Engineer: The binder covers a patch of helices, loops and strands on an ImmA/IrrE family metallo-endopeptidase from Vagococcus.

The target is: MQNYERLMSQHEDITYIFDKNMPSKHKGLYIDNTMYLNKNQSAIELYSTVAEEIGHHLTSYGDIIDQSIADSRRQEKKARYIASLMTVSLEGLIKCSENELVYDWECAEFLQVTIESFNEAIELYKEKLGLKFVYNNYRFSFETAGSLNIKKENYLEEI

The starting 64-residue minibinder is: MSSSSSSSSVVKKIKENREEFEAIAEEYKESKGDVDAYEPLKALLGDLADEAYILFVVYLFENF

In silico complex, binder last:
Amino acid sequence: MQNYERLMSQHEDITYIFDKNMPSKHKGLYIDNTMYLNKNQSAIELYSTVAEEIGHHLTSYGDIIDQSIADSRRQEKKARYIASLMTVSLEGLIKCSENELVYDWECAEFLQVTIESFNEAIELYKEKLGLKFVYNNYRFSFETAGSLNIKKENYLEEI
Amino acid sequence: MSSSSSSSSVVKKIKENREEFEAIAEEYKESKGDVDAYEPLKALLGDLADEAYILFVVYLFENF
């Protein structure tokens, strides 16, 4: 199963249409609970496209905190953040570490994203979650040489 | 409910549990990421926790 197909299966409430008549420069479009996808894309490109359009789907329900003002630039930025976090997830990074992948290009290939998308997501995590944080019993540390260290959190440390 | 359910259901459930969701974020912020926010999100949202965590991170981006 391709990654874009997995995303689609997790969001079955969306109507998906692969459109042969889309201009070649347009990758996807989300309108009224319908996602139009250009079929002339690689599986890697479709993964990014579907993730971004799901981001638009999720932001169409308004802000989670009920903010009264949501301009279109904030909604686009939020959709792009969601896409980055869906395609380069912390769970995906844990799997890269468990497979002993050392280089960013190895991880990008494993996750089936572009190297540019991988690095963008890493910088987003560093900027917004910080250089050290805990997720799902794993401790993430972005170390000085730009390497990421992921260690299973010890149960006893909580006591 | 199944993890294949609607994306709107994760947003709806977060809004229905807004106070607890915000409390998890506040504790995470006070700890500077040293507490595990995924564990309480899993307890709150079950099979929707993975997608809820993505929205949680976006929430942190916009509020911190």

Analyst: All structures here are computed, and the binding verdicts derive from them, not from measurements.

Engineer: The first round is Glu51Ile, in binder helix 3. The glutamate hydrogen-bonds to target His11 and rests against Leu58. Beneficial, detrimental or neutral?

Analyst: Predicted beneficial, so it becomes the incumbent. Isoleucine loses the hydrogen bond but touches both residues, and binder Phe21 gains contact with target Ile65. A nonpolar group probably suits Leu58 better than a carboxylate does.

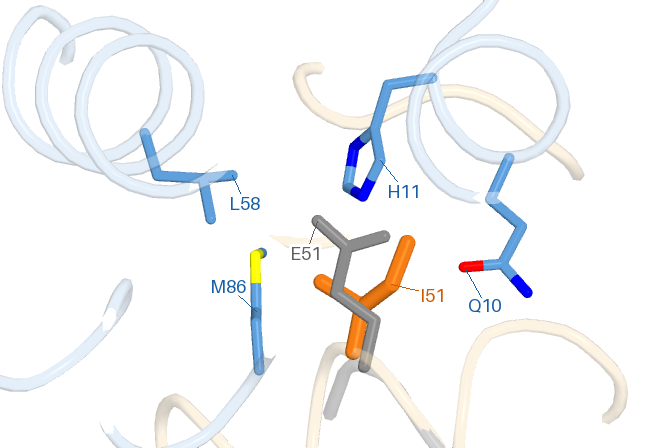
Glu51Ile beside target His11 and Leu58, with the old side chain gray, the new one orange and target residues blue. Only one of the repeated predictions is pictured each time, with dashes for its possible hydrogen bonds; a bond that most other predictions lack is treated as absent in the text.

Engineer: Phe61, also in helix 3, lies against target Tyr81 and Lys128. Does Phe61Glu weaken binding?

Analyst: No, predicted binding looks unaffected, and the incumbent stays. Glutamate keeps both neighbors, so the ring seems dispensable.

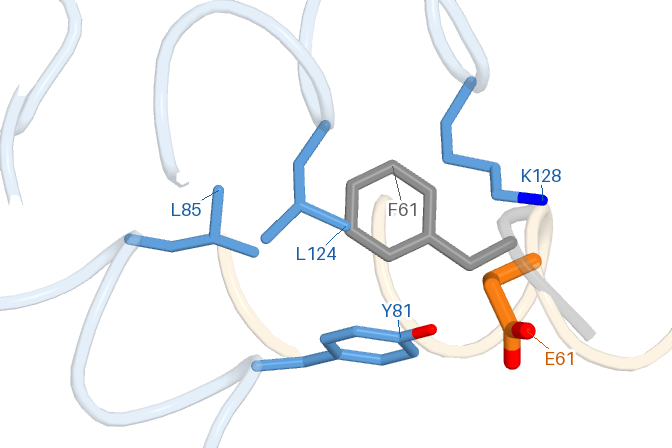
Phe61Glu with target Tyr81 and Lys128.

Engineer: Next door, Leu60 grazes target Leu129. Does Leu60Ile make the association less stable?

Analyst: No, modelled stability is about the same, and we keep leucine. Isoleucine only brushes Lys128 and Leu129, so this position probably contributes little.

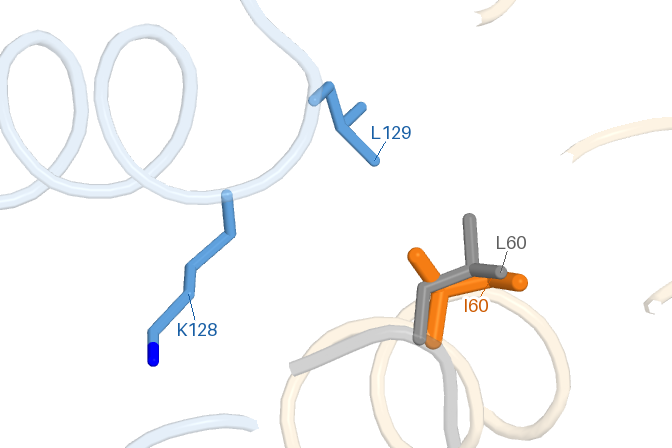
Leu60Ile near target Lys128 and Leu129.

Engineer: Asp36, in the binder loop after helix 1, sits against target Val134 and Tyr135 and hydrogen-bonds to the backbone of Asn136 and Asn137. Does Asp36Phe impair binding?

Analyst: Yes, severely in the prediction, so it is discarded. No reliable pose emerges. A bulky ring cannot replace the carboxylate's hydrogen bonds, which may anchor the loop.

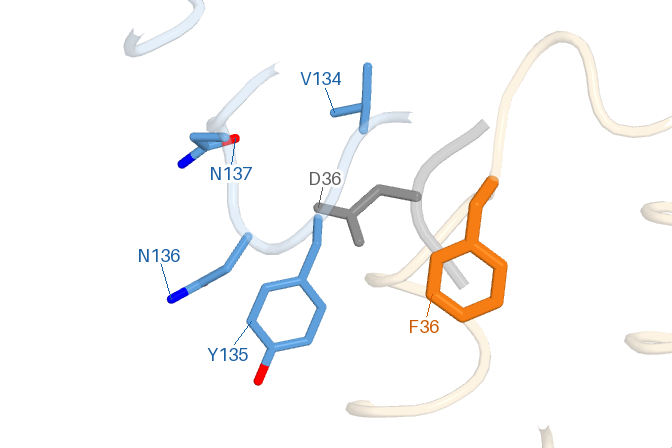
Asp36Phe with target Val134, Tyr135, Asn136 and Asn137.

Engineer: In that loop, Gly33 makes a backbone-to-backbone hydrogen bond with target Val134. How would you label Gly33Ile?

Analyst: Strongly detrimental, as computed, and glycine stays. The Val134 bond gives way to a backbone hydrogen bond with target Arg139. A branched side chain probably prevents the close approach or backbone shape that glycine allows.

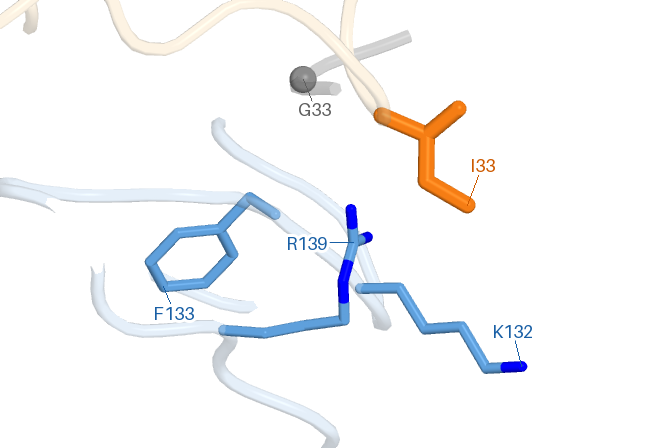
Gly33Ile near target Lys132, Phe133 and Arg139.

Engineer: Tyr38, in binder helix 2, leans on target Tyr135 and Asn136. Does Tyr38Leu weaken binding?

Analyst: Yes, predicted binding falls sharply, and we drop it. The binder's placement becomes uncertain. Leucine may lack the broad, flat face this surface needs.

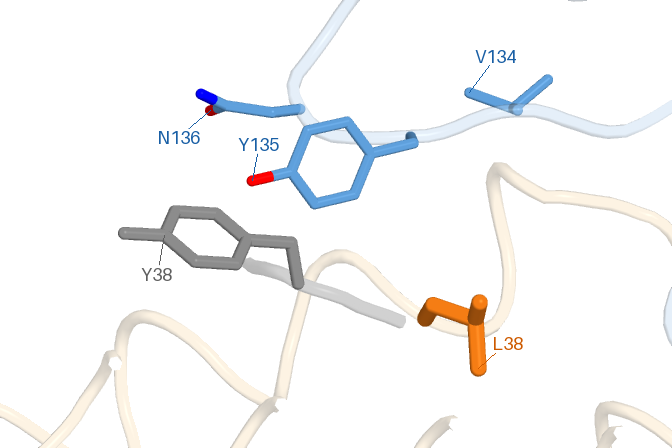
Tyr38Leu laid onto the earlier design's pose, beside target Tyr135 and Asn136.

Engineer: Tyr53, in helix 3, touches target Leu90 and Tyr135. Does Tyr53Leu destabilize the association?

Analyst: Yes, the modelled association is far less stable, so tyrosine remains. Leucine keeps Tyr135 but loses Leu90, apparently being too short to span both.

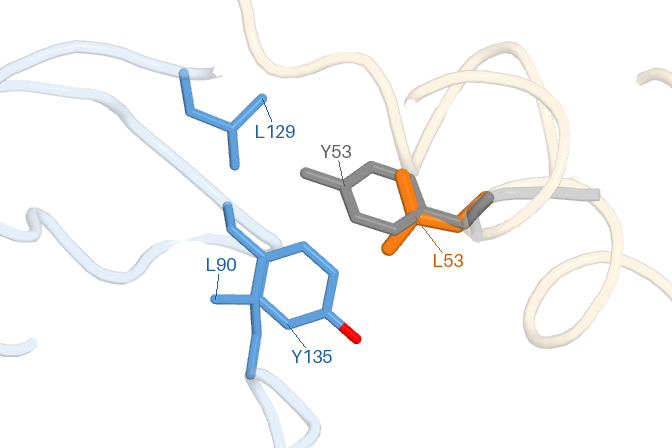
Tyr53Leu with target Leu90, Leu129 and Tyr135.

Engineer: Tyr28, in helix 1, rests on target Leu129. Does Tyr28Phe impair binding?

Analyst: No, it improves predicted binding and joins Glu51Ile in the new incumbent. The ring now touches target Phe133 as well as Leu129, and removing the hydroxyl plausibly helps it settle against these nonpolar neighbors. Binder Arg18 and Glu39 also gain hydrogen bonds, to the target's Ile64 backbone and Asn137 respectively, though Ile51 loses touch with Leu58.

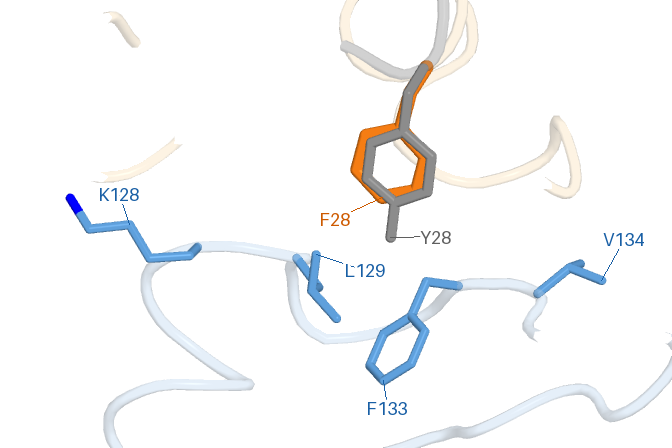
Tyr28Phe beside target Leu129 and Phe133.

Engineer: Glu62, in helix 3, contacts target Ile65 and forms a salt bridge with Lys78. Which label fits Glu62Phe?

Analyst: Neutral by prediction, leaving the incumbent in place. The ring touches target Ile65, Asp66, Arg74, Lys77, Lys78 and Tyr81. That wider packing may merely offset the lost salt bridge.

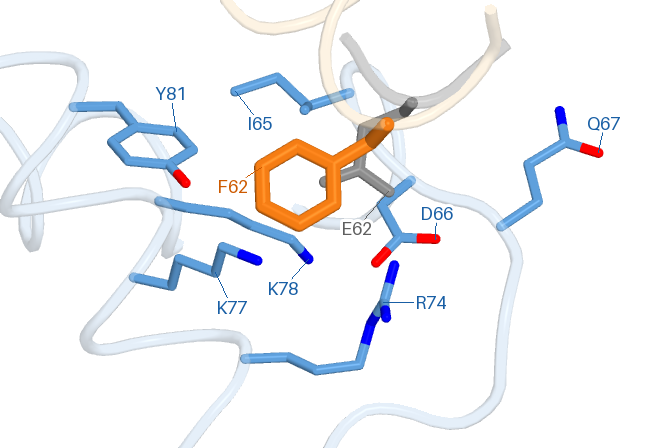
Glu62Phe among target Ile65, Asp66, Arg74, Lys77, Lys78 and Tyr81.

Engineer: Back to the binder's Tyr38, against target Tyr135 and Asn136. Does Tyr38Met weaken binding?

Analyst: Yes, a large loss is predicted, and it is set aside. There is no trustworthy pose. As with leucine, hydrophobicity alone seems insufficient.

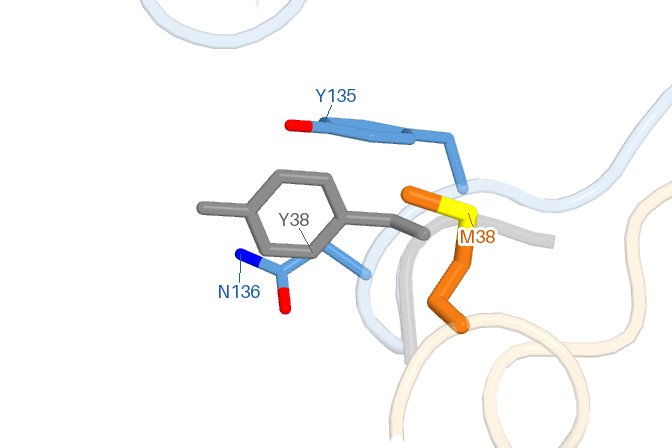
Tyr38Met beside target Tyr135 and Asn136.

Engineer: Leu55, in helix 3, meets target Leu58. Does Leu55Met make the association less stable?

Analyst: Yes, computed stability declines, so leucine stays. Methionine leaves Leu58 for target Ile65 and Ile82, and binder Glu39 loses its bond to Asn137. Compact leucine may fit better than a longer, flexible chain.

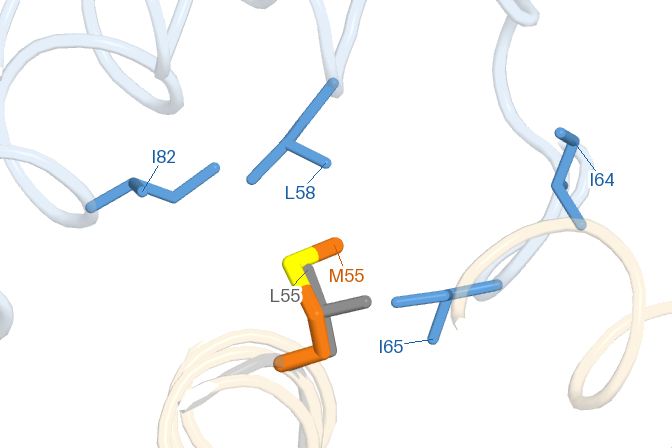
Leu55Met among target Leu58, Ile65 and Ile82.

Engineer: Does Tyr38Glu, replacing the ring that lies on target Tyr135 and Asn136, impair binding?

Analyst: Yes, predicted binding is badly impaired, and we retain tyrosine. Glutamate still touches both residues, although neighboring Glu39 loses its bond to target Asn137. The contacts hardly explain so large a drop, but all three replacements lack an aromatic ring.

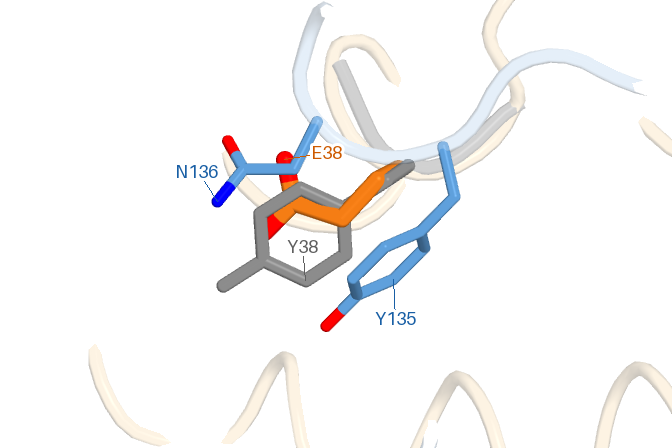
Tyr38Glu beside target Tyr135 and Asn136.

Engineer: What label does Asp36Met get? That aspartate lies along target Val134 and Tyr135, bonding to the Asn136 and Asn137 backbone.

Analyst: Strongly detrimental in the prediction, so it goes no further. No dependable pose appears. Methionine is more flexible than phenylalanine, but is also a poor substitute for a hydrogen-bonding carboxylate.

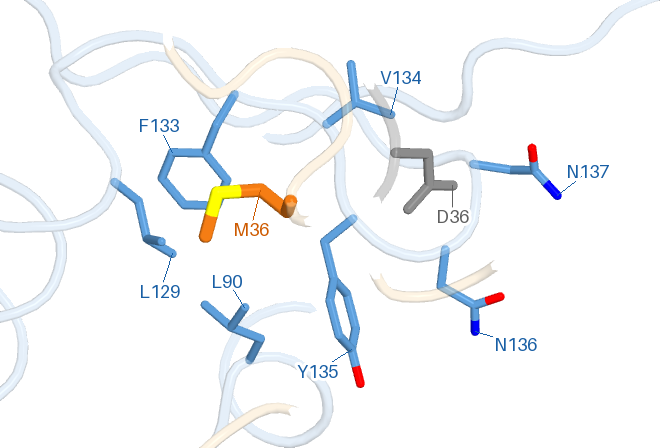
Asp36Met laid onto the earlier design's pose, near target Val134, Tyr135, Asn136 and Asn137.

Engineer: Asp34, in the same loop, forms a salt bridge with target Arg139. Does Asp34Leu weaken binding?

Analyst: Yes, greatly in the model, and aspartate stays. The binder shifts, Leu34 lands on target Leu129, and binder Phe28 loses both Leu129 and Phe133. The salt bridge probably helps hold the loop in position.

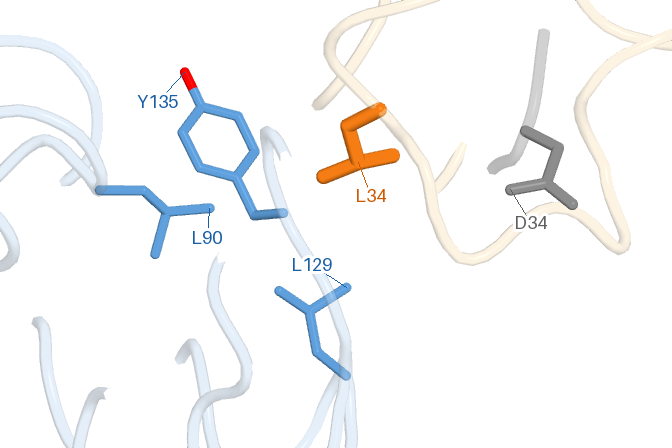
Asp34Leu with the old binder laid onto the new pose, near target Leu90, Leu129 and Tyr135.

Engineer: Tyr59, in helix 3, just skims target Ile65. Does Tyr59Phe destabilize the association?

Analyst: No, predicted stability is about the same, and the incumbent holds. Phenylalanine contacts target Asp63, Ile64, Ile65 and Lys78, but the hydrogen bonds from binder Arg18 and Glu39 disappear. Gains and losses may cancel.

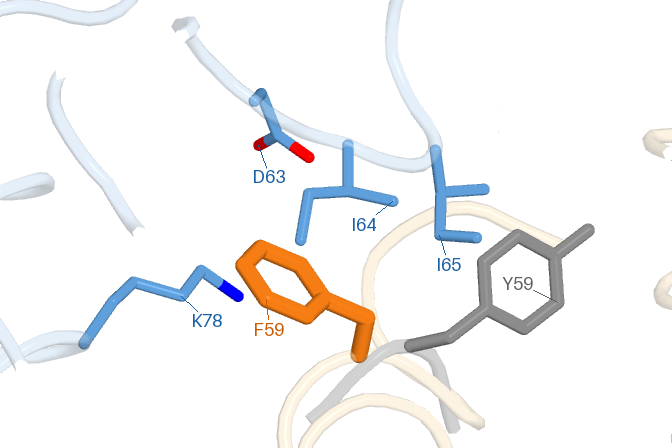
Tyr59Phe with target Asp63, Ile64, Ile65 and Lys78.

Engineer: Does Asp36Thr impair binding? Again the aspartate touches target Val134 and Tyr135 and bonds to the Asn136 and Asn137 backbone.

Analyst: Yes, the predicted loss is large, and it is rejected. The model cannot place the binder with confidence. Even a small polar residue falls short, suggesting that the carboxylate's charge or geometry matters.

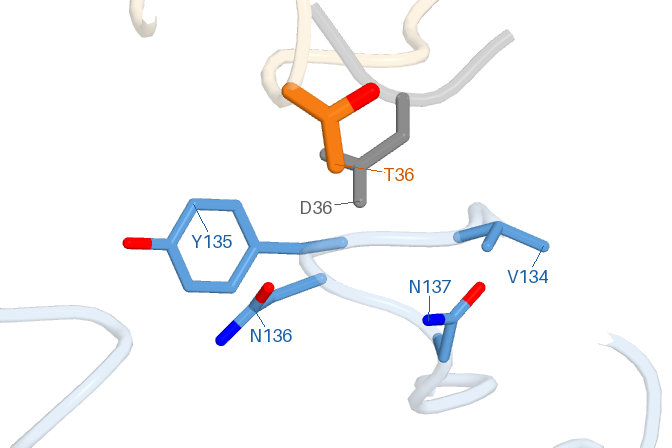
Asp36Thr with target Val134, Tyr135, Asn136 and Asn137.

Engineer: Which design comes out best overall?

Analyst: Tyr28Phe/Glu51Ile, with a confidently modelled interface and far better predicted binding than the start.

Its sequence is: MSSSSSSSSVVKKIKENREEFEAIAEEFKESKGDVDAYEPLKALLGDLADIAYILFVVYLFENF

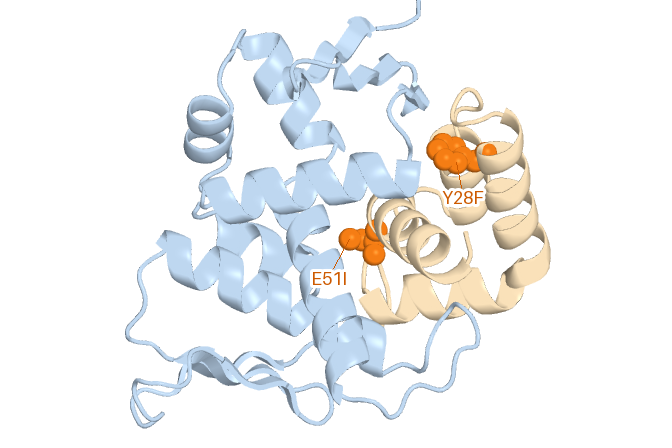
The whole final complex, with the target pale blue, the binder pale orange and the side chains at binder positions 28 and 51 as orange spheres.

Engineer: So what does this target want from a binder?

Analyst: The predictions favor a precise fit along the target's strand and loop from Val134 to Arg139. That means binder Gly33 for the backbone pairing, Asp34 for the salt bridge, Asp36 for hydrogen bonds to the target backbone, and the ring of Tyr38 against Tyr135 and Asn136.

They also favor nonpolar packing nearby: binder Phe28 on target Leu129 and Phe133, Tyr53 spanning Leu90 and Tyr135, Ile51 beside His11, and Leu55 on Leu58. Binder Ile54 and Val57 flank target Leu85, but neither is varied here.

Binder positions 59 to 62 tolerate the substitutions tried, and extra contacts there bring no predicted gain. The changes to avoid are bulk at 33, loss of either loop aspartate, nonaromatic residues at 38 or 53, and methionine at 55.